# Designing a minibinder for Spore-associated protein A

The target is Spore-associated protein A from Streptosporangiales.

Target sequence: MGKVRRTAALALGMAATLAGSVALSSPAMAASSPVEACGGGSYHVIDQAGLGKYATVYLLYNGSTNCVVTWKKAPYAGGTMRISGYLEVPAINKIDSDAGNYRYYAGPVKFSAAGKCIRWGGSYGLSDPFITYHSPLGHCG

Starting binder: DKEFIKIIKRIYKKLKKQGLDPDRIAIEIFILLKEVGYKDKKIKEEVFKVLDKETLKKLKELFKRKIQ

This is the structural model for those sequences.
Amino acid sequence: MGKVRRTAALALGMAATLAGSVALSSPAMAASSPVEACGGGSYHVIDQAGLGKYATVYLLYNGSTNCVVTWKKAPYAGGTMRISGYLEVPAINKIDSDAGNYRYYAGPVKFSAAGKCIRWGGSYGLSDPFITYHSPLGHCG
Amino acid sequence: DKEFIKIIKRIYKKLKKQGLDPDRIAIEIFILLKEVGYKDKKIKEEVFKVLDKETLKKLKELFKRKIQ
């Protein structure tokens, strides 16, 4: 995983002129729930799947937009781990994802499925452990 | 980046060993490529060389955007 940083480092070399914007604890509050991570409002959980004992992949819906959040469980929440979430609408060849080294959750991954069937899922880890979930096609409109 | 290709090879082999079908393996590789912000045609071609025919076919389908 350390080698992935080399790729990201290629992108950053220039803008580092301004001081200390990274010096402090995170000023932006992490969401306190999957609903809040999706933007709150009328989002509610409509499906979920476990990634072993480590995390839950949540599928949320607000009446128009699906949202995927991969949420780490205690005691693993708070430690940094590579996690991911994704949402796919095969009929219109559309997919989006969020992945990274996160302390609490991946996502939100959200967009309208336009009444079509979706697939969704996520992962925890990338080496040991490496646990994935991939839903069957469902939630069709 | 040669180190990234080594990582992709390792992950690909691990996913196959876990018994994932080509469709699901392709999704995992797609997520990883997007995660690192990969746009370089050369590195994409090197990743394509790592994958079996069926997995590559599925991955290429994922890179196609919305059908209008």

All structures and outcomes here are computed predictions, untested by experiment.

## Mutant 1

Predict the consequence of E to P at position 3 and I to V at position 27 for target engagement.

Little change is predicted from the reference, the best binder so far, which stays. In helix 2, V27 keeps isoleucine's contact with target Y86 and adds I95 and H134, apparently without net benefit. Position 3 makes no lasting contact either way.

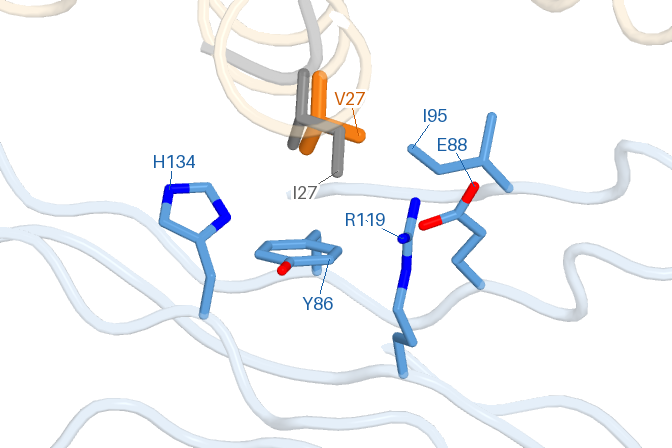
I to V at position 27 near target Y86, I95 and H134, with the old side chain gray, the new orange and target residues blue. Here and below, any dashes link polar atoms that lie close in one sampled model; the discussion ignores those that don't recur across predictions.

## Mutant 2

Which way does the predicted affinity move with R to T at position 24 and K to P at position 34?

Sharply downward, by prediction. T24 still meets target H134, but P34 loses lysine's salt bridge to target D96 and hydrogen bond to the S97 backbone. Proline may also distort helix 2.

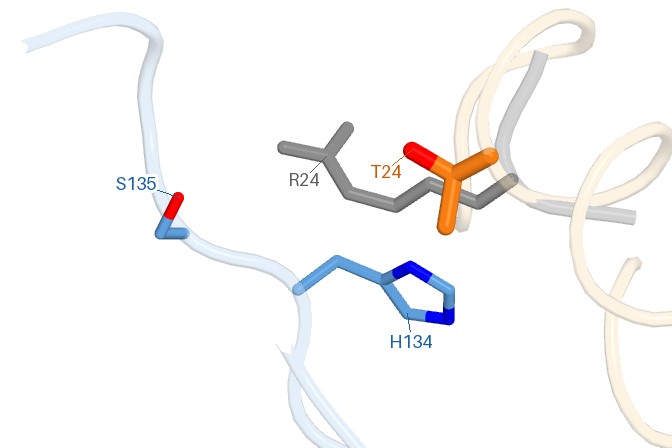
R to T at position 24, beside target H134 and S135.

## Mutant 3

Would one anticipate weaker predicted binding with I to W at position 31 and I to T at position 67?

Yes, much weaker binding is predicted, and the mutant cannot be placed reliably. I31 rests against target Y86 and S97, where tryptophan may be too bulky. Loop residue I67 has no stable contact to lose.

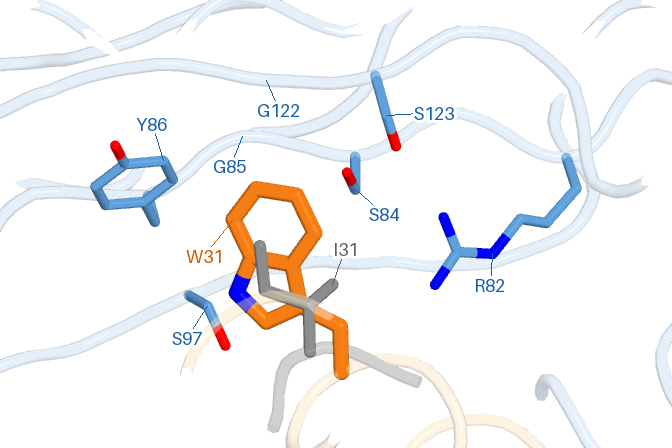
I to W at position 31, near target S84, Y86 and S97.

## Mutant 4

Might E to F at position 35 with R to Q at position 65 be expected to bind more poorly?

Yes, poorer binding is expected. F35 lies against target R82 and A99 to N101 but cannot form glutamate's salt bridge with R82. The binder's K14 also loses target D128. These losses plausibly outweigh Q65's new hydrogen bond to the target I95 backbone.

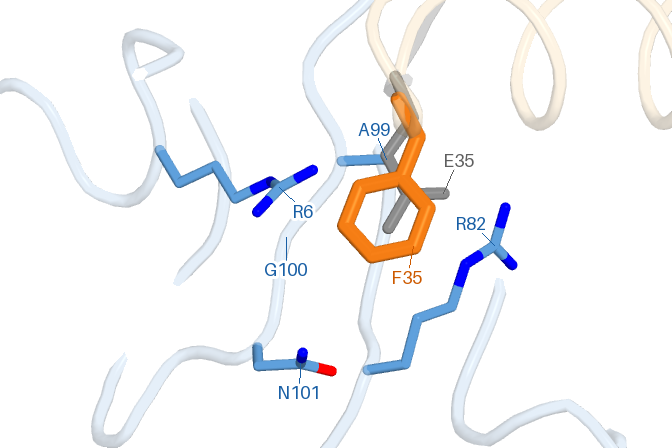
E to F at position 35, near target R82, A99, G100 and N101.

## Mutant 5

Predict how E to Q at position 45 and K to N at position 66 affect engagement.

Stronger engagement is predicted, and this mutant becomes the reference. In helix 4, K66 only grazes the target, whereas the shorter N66 hydrogen-bonds to the backbone of target N93 and I95 and nestles against K94 and I95. That likely explains the gain, though the non-contacting Q45 is not tested separately.

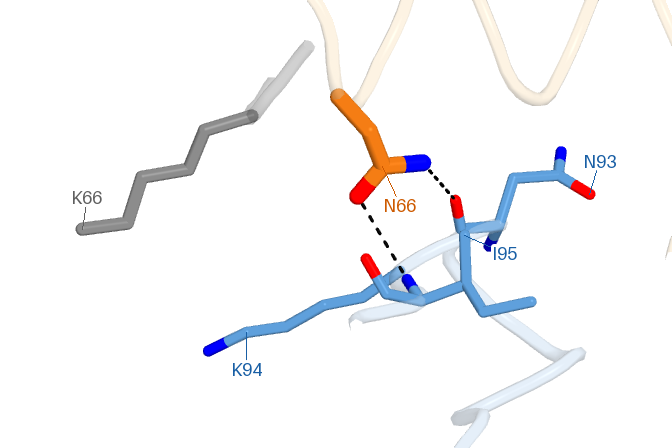
K to N at position 66 near target N93, K94 and I95, with the old binder overlaid on the new pose.

## Mutant 6

Where does the computed affinity go with R to Q at position 24 and I to H at position 31?

Far downward in the model, with no trustworthy pose. The reference's R24 touches target H134 and S135, while I31 covers Y86 and S97. Polar histidine may suit that aromatic surface badly, but either edit could contribute.

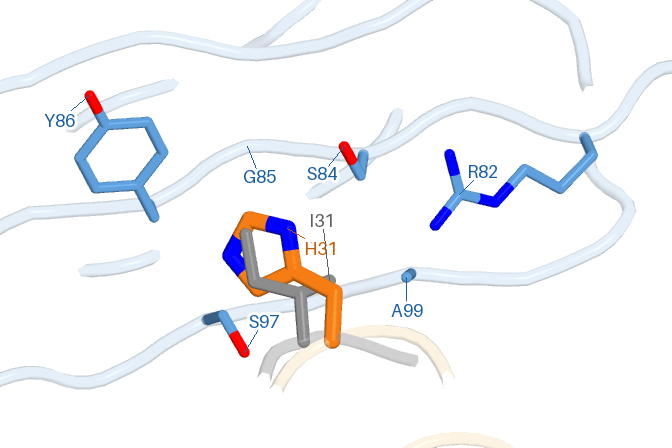
I to H at position 31, near target S84, Y86 and S97.

## Mutant 7

Would one anticipate a loss of predicted binding from R to W at position 24 and E to S at position 61?

No, comparable binding is predicted, and the reference stays. W24 still touches target H134, shedding both a like-charge encounter with R119 and a hydrogen bond to the S135 backbone. S61 gains a hydrogen bond to target N93. The changes may cancel.

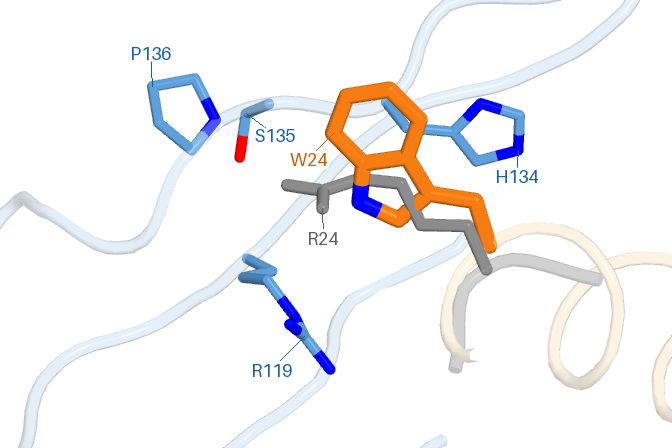
R to W at position 24, near target R119, H134 and S135.

## Mutant 8

Might I to A at position 11 with R to A at position 24 be expected to weaken binding?

No; it is expected to bind better, and both edits join the reference. A24 retains target H134 without putting a positive charge near R119, whose salt bridge passes from binder D23 to D21. Binder I27 now reaches H134, while A11 only brushes target L126 and F130, where isoleucine sat snugly. Charge relief alone seems insufficient, since W24 offers it too; smaller side chains may let the helices settle better.

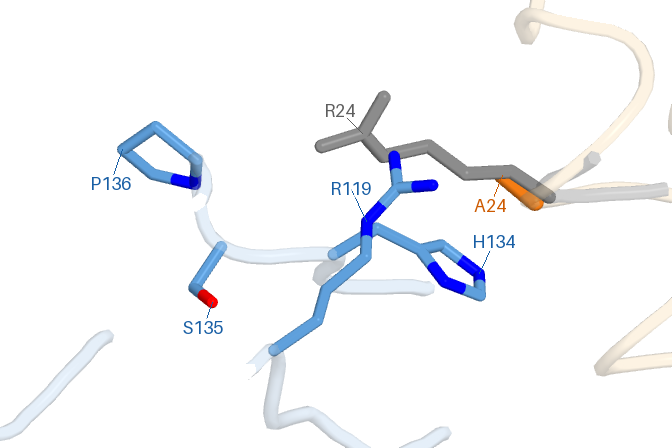
R to A at position 24, near target R119, H134 and S135.

## Mutant 9

Predict the effect of K to L at position 58 and L to Y at position 62 on engagement.

Weaker engagement is predicted. In helix 4, L58 gives up lysine's salt bridge to target E88 and hydrogen bond to N93. Y62 keeps target I95 and hydrogen-bonds to E88, but apparently cannot compensate.

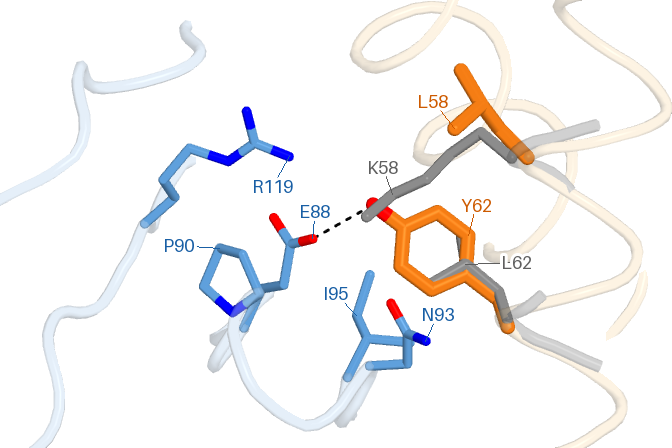
K to L at position 58 and L to Y at position 62, near target E88, N93 and I95.

## Mutant 10

Which direction does the predicted affinity take with L to Y at position 20 and F to I at position 30?

Downward, the model suggests. Loop residue Y20 gains a hydrogen bond to target T132, but binder Q18 loses one to the target F130 backbone. I30 scarcely reaches target I95, so a useful hydrophobic contact made by phenylalanine may be lost.

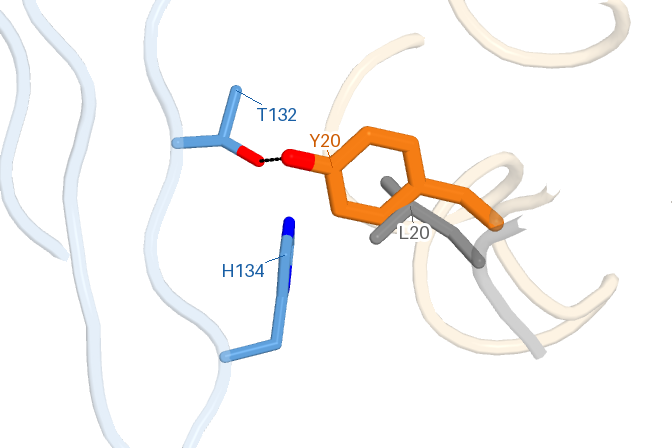
L to Y at position 20, beside target T132 and H134.

## Mutant 11

Would one anticipate poorer predicted binding after K to I at position 14 and K to E at position 41?

No, similar binding is predicted, leaving the reference unchanged. In helix 1, I14 loses the salt bridge to target D128 but lies against S127 and F130, suggesting that charge pair is dispensable. Position 41 stays off the interface.

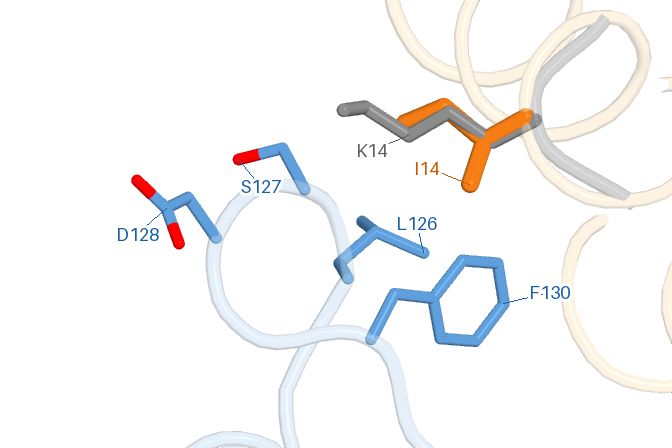
K to I at position 14, near target S127, D128 and F130.

## Mutant 12

Might A to Y at position 24 with N to F at position 66 be expected to bind less well?

Yes, weaker binding is predicted. F66 cannot make asparagine's hydrogen bonds to the target backbone and loses steady contact, a likely cause. Y24 adds contact with target R119, but binder D21 loses its salt bridge there.

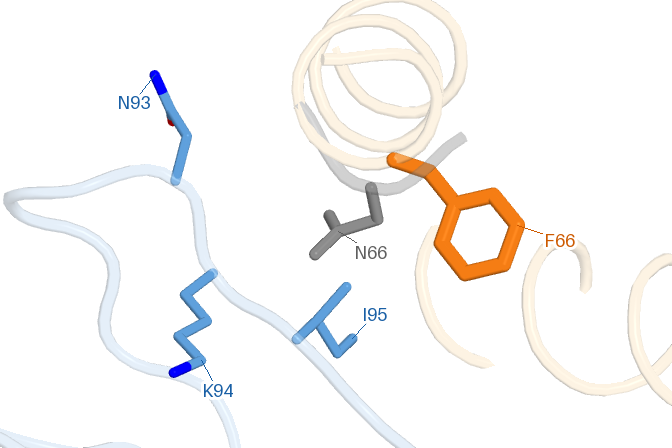
N to F at position 66, near target N93, K94 and I95.

## Mutant 13

Predict what A to V at position 24 and F to K at position 30 do to engagement.

Engagement is expected to weaken. V24 still meets target H134, though binder I27 no longer does. K30, like I30, hardly touches target I95, which again suggests that the broad ring is useful, although neither edit is isolated.

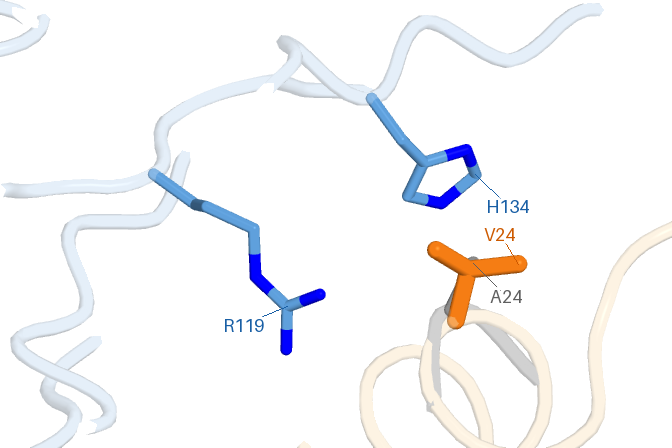
A to V at position 24, near target R119 and H134.

## Mutant 14

How does the computed affinity shift with I to L at position 27 and I to T at position 31?

Steeply downward, as modelled. L27 keeps target Y86 and I95 but loses E88 and H134. The smaller, polar T31 hydrogen-bonds to target S97 but leaves Y86. Together they probably loosen helix 2's hold on the target strands.

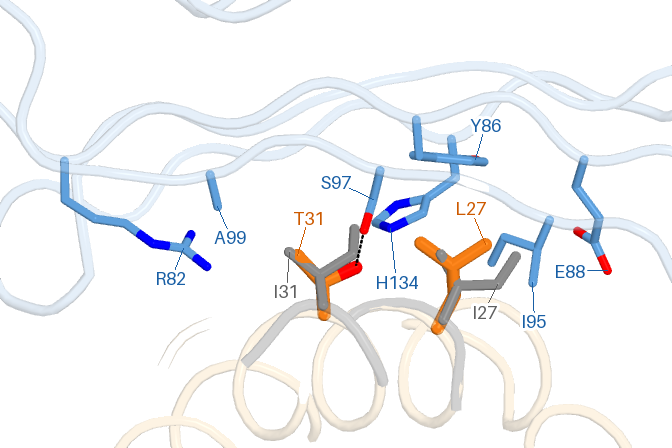
I to L at position 27 and I to T at position 31, near target Y86, I95, S97 and H134.

## Mutant 15

Would one anticipate weaker predicted binding from D to E at position 21 and Y to L at position 38?

No, comparable binding is predicted, so the reference stands. Of these loop residues, E21 loses the salt bridge to target R119, apparently at little cost, and position 38 makes no steady contact before or after.

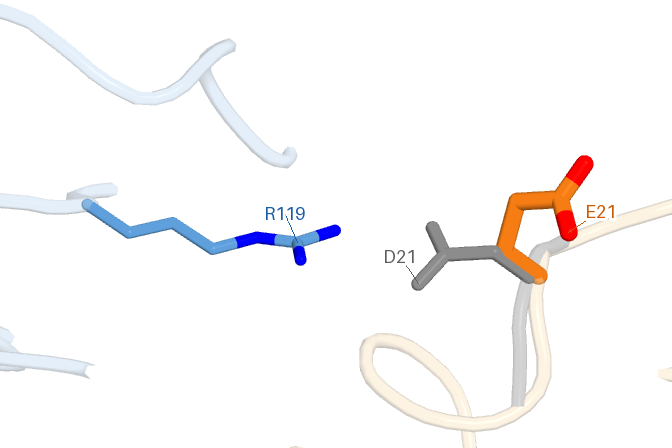
D to E at position 21, near target R119.

## Mutant 16

Might K to L at position 14 with I to L at position 31 be expected to bind more poorly?

No; binding is expected to be similar, and neither edit is kept. L14 holds target F130 while losing D128. L31 preserves the contacts with target Y86 and S97, probably because it matches isoleucine in size and hydrophobicity.

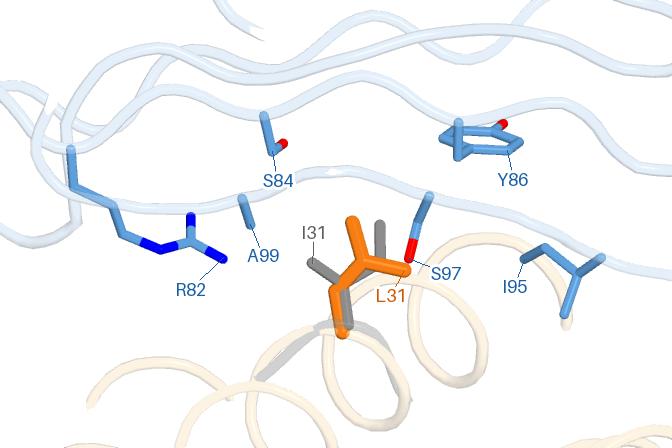
I to L at position 31, near target Y86 and S97.

## Mutant 17

Predict the consequence of E to L at position 28 and E to D at position 61 for engagement.

The prediction is weaker engagement. L28 still touches target T132 and H134 but lacks glutamate's hydrogen bond to H134, the likelier cause. Position 61 only skims target N93 with either acid.

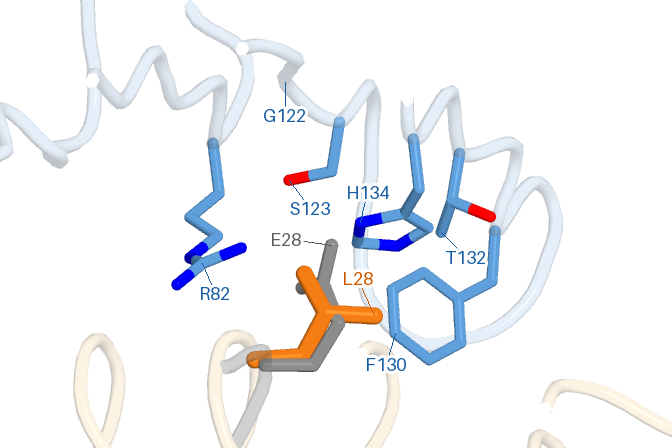
E to L at position 28, near target T132 and H134.

## What this target wants

The best design is mutant 8, predicted to bind better than the start. It carries I to A at position 11, R to A at position 24, E to Q at position 45 and K to N at position 66.

Final binder: DKEFIKIIKRAYKKLKKQGLDPDAIAIEIFILLKEVGYKDKKIKQEVFKVLDKETLKKLKELFKRNIQ

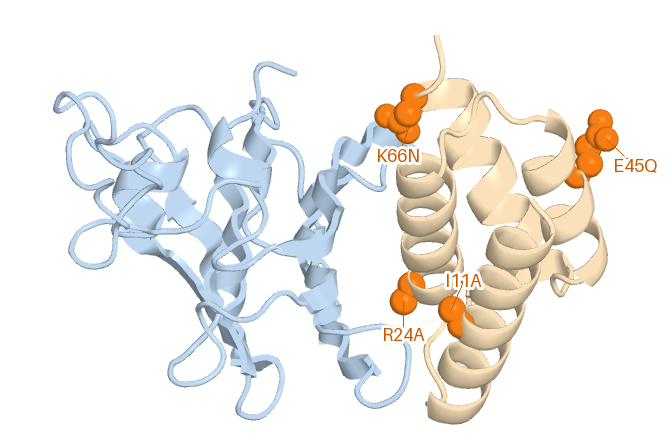
The final complex, with the target pale blue, the binder pale orange and side chains that differ from the start as orange spheres.

Because edits come in pairs, individual preferences are inferences. The predictions favor a hydrophobic center on helix 2: I or V at position 27, F at 30, and I or L at 31, covering target Y86, I95 and S97. Around it they favor polar partners: binder E28 for target H134, K34 for D96, E35 for R82, K58 for E88, and N66 for the backbone of N93 and I95.

The best design has alanine at 11 and 24, although W24 is tolerated. Helix 1 lies against target L126 and F130, and the salt bridges from binder K14 and D21 seem optional. The predictions argue against very bulky or polar side chains at 31, proline at 34, losing the ring at 30, and hydrophobic replacements at 28, 35, 58 or 66.